Researcher: The target is a DUF3168 domain-containing protein from Sphingomonadales, possibly a single domain of it: MSAMALQAALVTALSARLGTMVSGIFDGPPVRAAFPYVSIGGWASGDWSHKTGRGREHRLAVTIWDDGGRPGRLHGLMAEAEAAIEGIGEIAGAELASIAFVRSRIIRDADGPWAGIIEYRVRVAG

The starting minibinder is: MFDLSEGIARIEARMRAAGGEKARERYLAFEAVLKRLYEEGASEEEFRRAFEEAEREFEEMRRRARQ

Modeller: Every structure and binding effect here is computed, not measured.

Researcher: The first round edits the binder with R10K and R16N. R10 touches the target's I107 and forms a salt bridge with D109; R16 lies against the target's F35 and W65 and hydrogen-bonds to Y37. What is the predicted effect on binding?

Modeller: Decline. K10 keeps I107 but loses the salt bridge, and N16 keeps only the hydrogen bond. Either loss could matter, so the starting design remains the template.

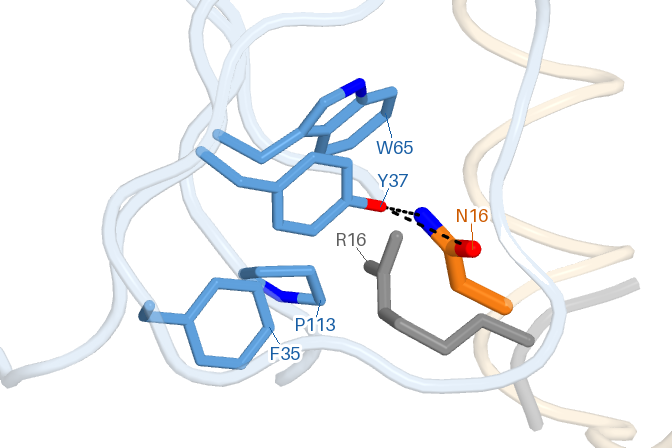
R16N beside the target's F35, Y37 and W65, with the old side chain gray, the new one orange and target residues blue. Dashes in these pictures mark polar contacts in a single prediction; only those that persist from model to model count as bonds in the text.

Researcher: With R10K alone, replacing that same arginine, is the binder predicted to attach better?

Modeller: No, about as before, so R10 stays. Lysine again touches the target's I107 without bridging to D109. That bridge seems dispensable, which points to R16N for the earlier decline, perhaps because asparagine is too short to cover the aromatic rings.

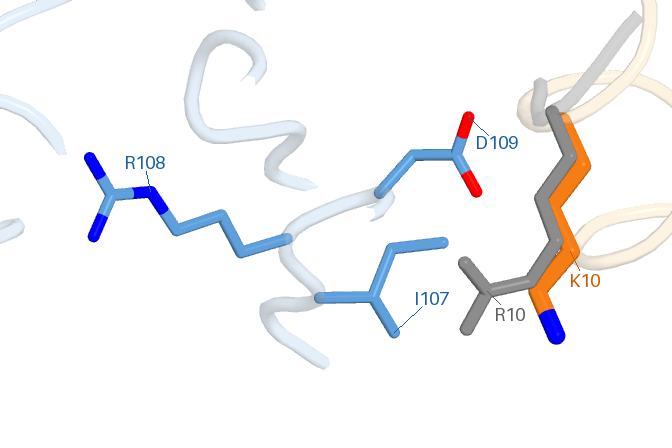
R10K with the target's I107, R108 and D109.

Researcher: The binder's E12 rests on the target's P29 and W65 and hydrogen-bonds to S39 and W65. Would you expect E12Q to help engagement?

Modeller: Yes, it should help, and it enters the template. Q12 keeps the packing without those hydrogen bonds, so contacts alone don't explain the gain. A neutral amide may be cheaper than a charge to bury against proline and tryptophan.

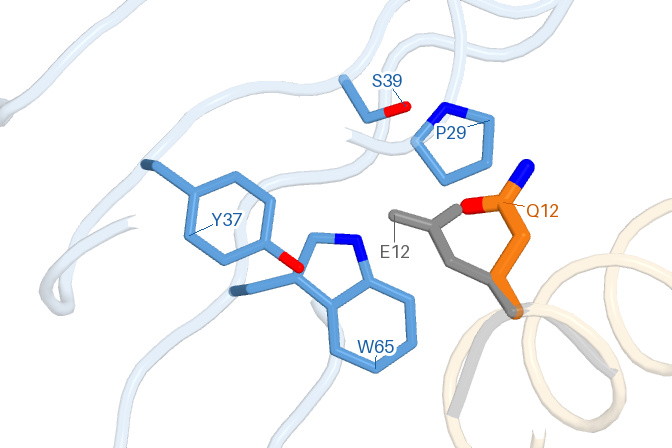
E12Q with the target's P29, S39 and W65.

Researcher: The binder's I8 touches the target's W43, while R24 hydrogen-bonds to the target's P29 backbone and leans on V31. What verdict would you give I8L with R24K?

Modeller: Neutral; predicted binding is flat, and neither is kept. Both conservative replacements reproduce the old contacts, which probably explains why little changes.

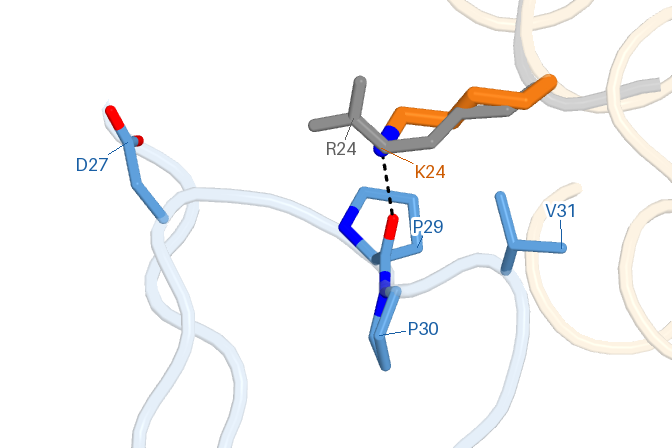
R24K with the target's P29, P30 and V31.

Researcher: E55, in the binder's third helix, has no lasting contact with the target. What is the predicted consequence of E55S?

Modeller: Improvement, and it joins the template. S55 makes no lasting contact either. The binder's R10 and R14 now nestle against the target's D109, but any effect is indirect and its cause unclear.

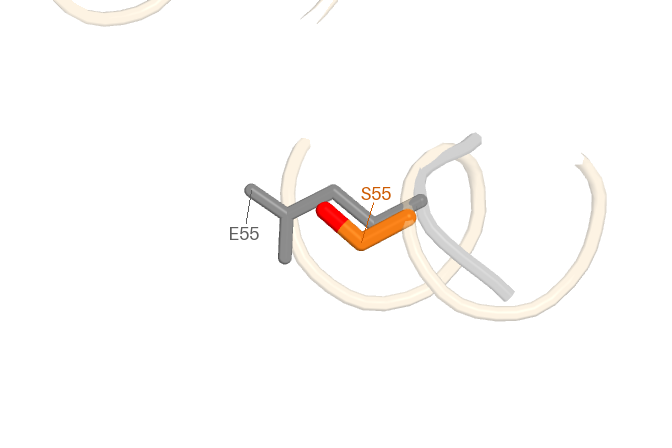
E55S, with no target residue near enough to draw.

Researcher: The binder's M1 makes no regular contact, and S5, in the first helix, only grazes the target's I117 and E119. After M1P and S5A, does the modelled binder attach better?

Modeller: Yes, it attaches better, and both carry forward. P1 stays free of the target, while A5 settles against its E119. Alanine favours helices and may seat this one better, though the credit cannot be divided between the edits.

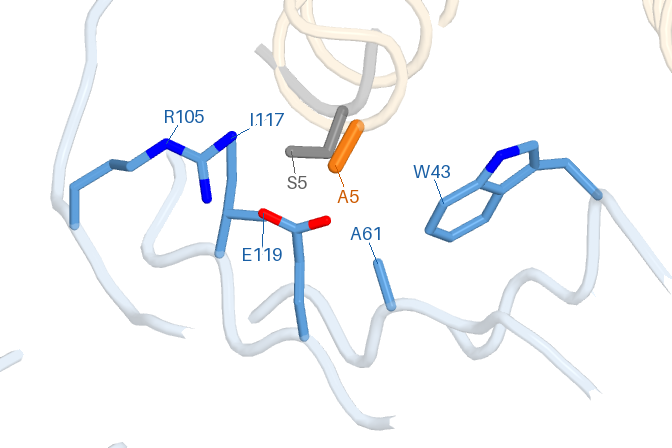
S5A with the target's W43, I117 and E119.

Researcher: The binder's Q12 now touches the target's P29 and W65 and hydrogen-bonds to S39; Y38 lies on the target's A44 and S45. Would you expect Q12I with Y38F to help?

Modeller: No, the pair should hinder engagement, so the template stands. I12 retains the packing but cannot hydrogen-bond, and F38 shifts to the target's D47 and W48. Each edit removes a polar group, and either could be responsible.

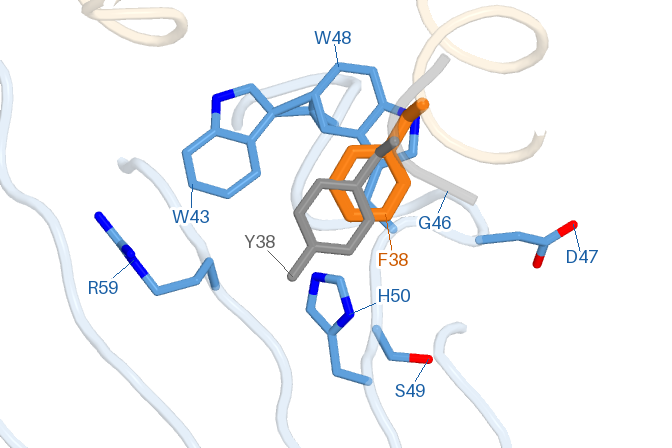
Y38F with the target's W43, D47 and W48.

Researcher: Neither L4 nor E39 of the template holds a steady contact with the target. What is your verdict on L4S with E39M?

Modeller: Strongly unfavourable; predicted binding drops sharply, and both are discarded. The variant has no reliable placement on the target, so contacts offer no explanation. Losing leucine might unsettle the start of the first helix, but that is speculation.

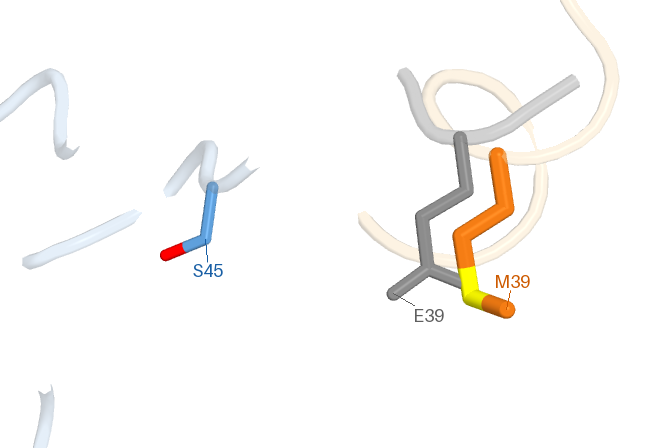
E39M near the target's S45, with the variant overlaid on the earlier design's pose.

Researcher: The binder's R10 touches the target's I107 and D109, forming a salt bridge with the latter, and E21 brushes the target's V31. What is the predicted effect of R10H with E21K?

Modeller: None, so the template is unchanged. H10 touches both residues and hydrogen-bonds to D109, while K21 still just brushes V31. Again, position 10 seems not to need its salt bridge.

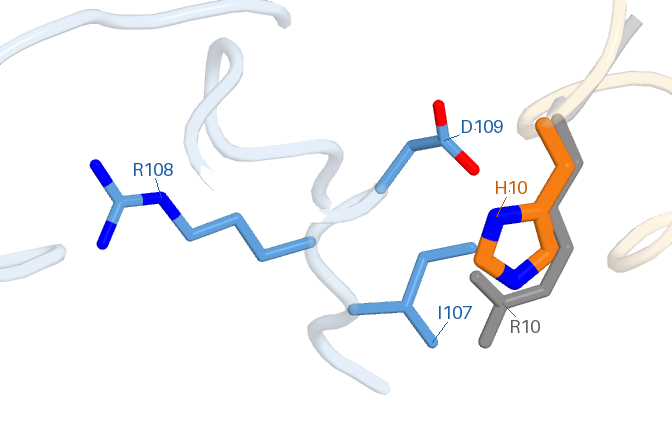
R10H with the target's I107, R108 and D109.

Researcher: The binder's E6 sits against the target's I107. Is attachment predicted to be better after E6T?

Modeller: No, about as before, and E6 stays. T6 hydrogen-bonds to the target's R105 instead. The binder's Y38 gains contact with the target's W43, while its R14 loses packing against D109; these exchanges may cancel.

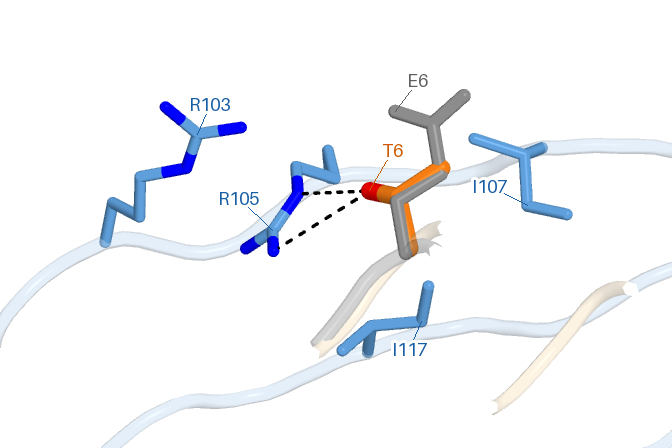
E6T with the target's R105 and I107.

Researcher: In the current template, neither I8 nor L34 keeps hold of the target. Would you expect I8L with L34I to help?

Modeller: Yes, they should help, and both are adopted. L8 meets the target's W43 and I34 skims it. The binder's A5 and Y38 also reach W43, and its R24 gains the target's P30. Closer nonpolar packing around the tryptophan is a plausible reason. I8L was in a neutral pair earlier, but the template has since changed, so neither edit earns sole credit.

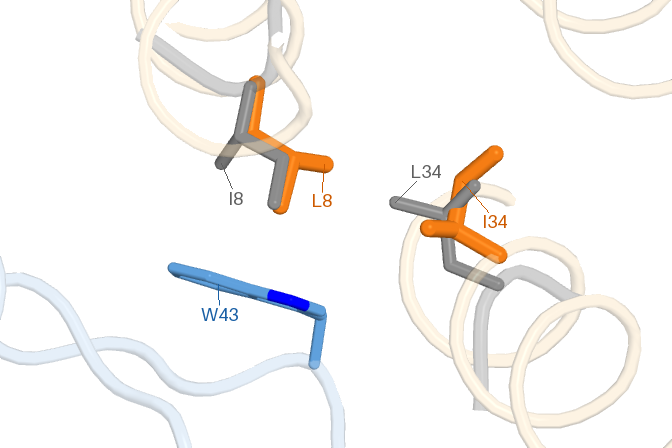
I8L and L34I with the target's W43.

Researcher: The binder's A9 tucks against the target's W65 and I117; R16 now touches the target's F35 and hydrogen-bonds to the A33 backbone. What verdict for A9K with R16E?

Modeller: Very unfavourable; predicted binding falls steeply, and the template stays. No trustworthy bound arrangement emerges. Lysine may force bulk and charge into a snug nonpolar spot, while glutamate cannot donate arginine's hydrogen bond. Either might be enough.

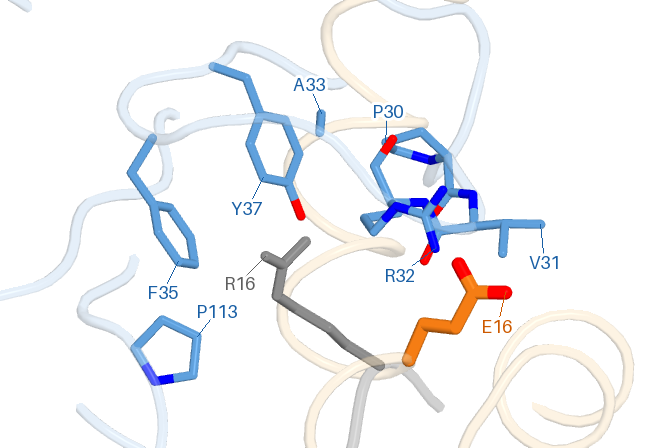
R16E near the target's A33 and F35, with the variant overlaid on the earlier design's pose.

Researcher: What is the predicted consequence of A9L with R10K, replacing that same alanine and the arginine that bridges to the target's D109?

Modeller: Decline, and a large one, so neither is kept. L9 touches the target's T63 and I107 as well as W65 and I117, yet the binder's A5 leaves W43 and its E6 loses a salt bridge to R105. K10 only rests against D109. Since R10K alone was neutral earlier, I suspect leucine wedges the helix out of place. More contacts need not mean a better fit.

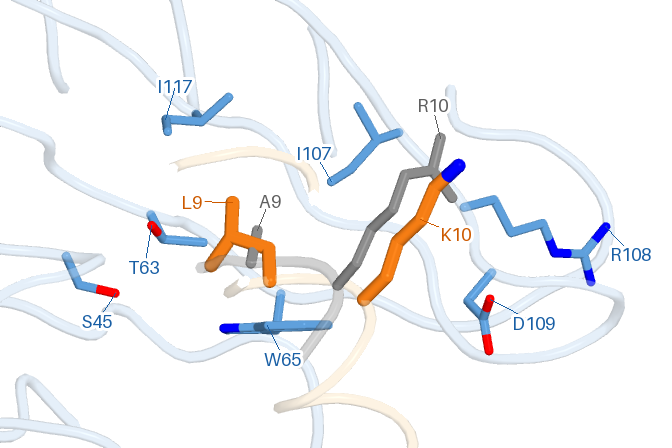
A9L and R10K with the target's T63, W65, I107, D109 and I117.

Researcher: In the binder's second helix, Y27 lies against the target's P29, and K35 along the target's W43. Is attachment predicted to be better after Y27M and K35F?

Modeller: No, it attaches less well, and both are dropped. M27 still meets P29 and F35 touches G42 and W43, but the binder's Y38 loses W43. Phenylalanine may crowd it out, or methionine may suit proline less than an aromatic ring does.

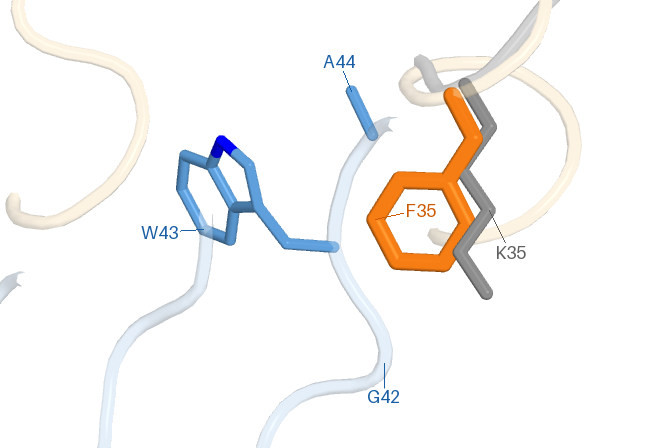
The binder's K35F with the target's G42, W43 and A44.

Researcher: The binder's R24 hydrogen-bonds to the target's P29 backbone and touches P30 and V31; Y38 covers the target's W43 and A44. Would you expect R24P with Y38A to help?

Modeller: No, they should hinder engagement severely, so the template holds. P24 retains only V31, and A38 loses touch with the target. The second helix probably loses its grip at both sites, and proline may also distort it.

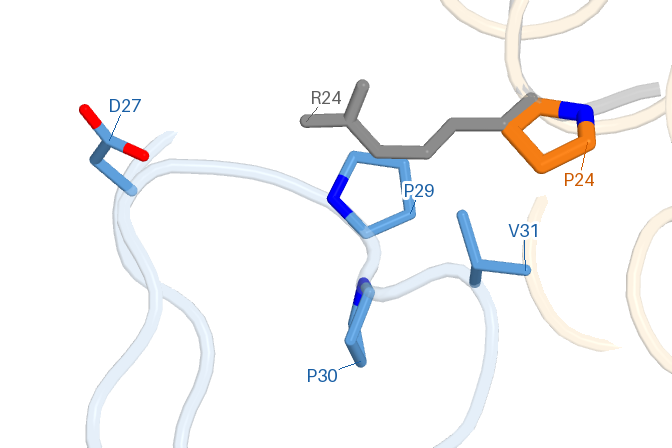
R24P with the target's P29, P30 and V31.

Researcher: The binder's D3 forms salt bridges with the target's R103 and R105, though near the like-charged E119. R16 holds the target's A33 backbone and F35. Your verdict on D3L with R16F?

Modeller: Unfavourable; predicted binding goes down, and neither carries forward. L3 merely skims R105. F16 touches the target's R32, F35 and Y37 without the hydrogen bond, and the binder's Y38 slips off W43. The new packing apparently cannot repay the lost polar interactions.

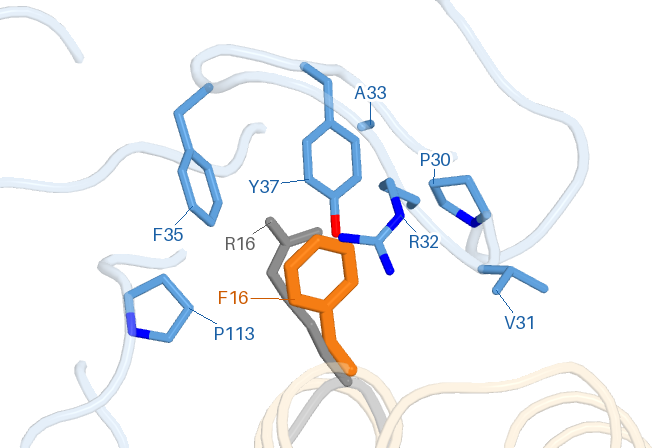
R16F with the target's R32, A33, F35 and Y37.

Researcher: The binder's E21 touches the target's V31, and K35 the target's W43. What is the predicted effect of E21R with K35R?

Modeller: None, so the template stays. R21 only grazes V31, while R35 keeps W43 and hydrogen-bonds to the target's G42 backbone. Arginine probably does much the same job as lysine against the ring.

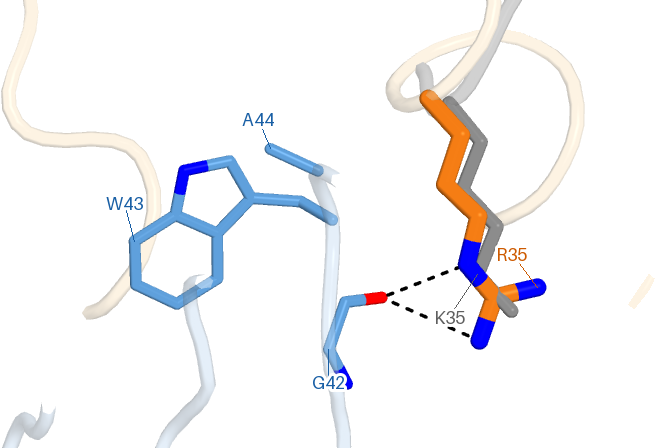
K35R with the target's G42, W43 and A44.

Researcher: Which design is best overall?

Modeller: The template carrying M1P, S5A, I8L, E12Q, L34I and E55S. It has a confidently modelled interface and is predicted to bind far better than the start: PFDLAEGLARIQARMRAAGGEKARERYLAFEAVIKRLYEEGASEEEFRRAFEEASREFEEMRRRARQ

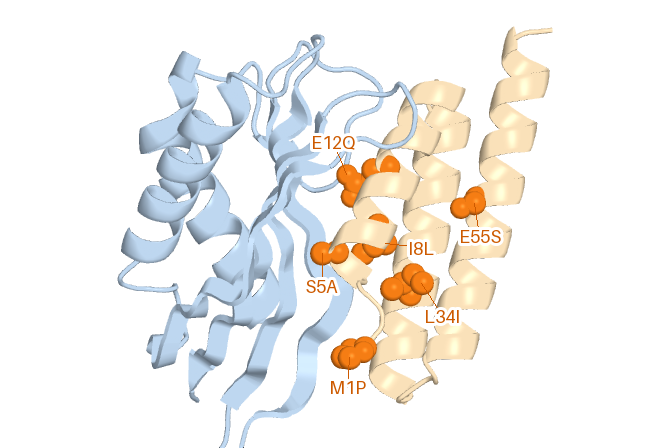
The final complex, with the target pale blue, the binder pale orange and side chains that differ from the start as orange spheres.

Researcher: What does this target want from a binder?

Modeller: The predictions favour surrounding the target's W43 with the binder's L4, A5, L8, K35 and Y38, with arginine tolerated at 35. Against the target's W65 and I117, they favour a small residue at binder position 9, and beside the target's P29 and S39, neutral, polar Q12.

They also favour keeping the binder's R16 by the target's A33 and F35, a long hydrogen-bond donor at 24 and tyrosine at 27 by the target's P29, and acidic D3 facing the target's R103 and R105. Much of that rests on paired edits, so individual contributions are uncertain. Binder positions 6, 10 and 21 appear more forgiving.

They disfavour bulk at binder position 9, shortening the side chains at 24 and 38 together, and trading polar anchors for hydrophobic contact alone.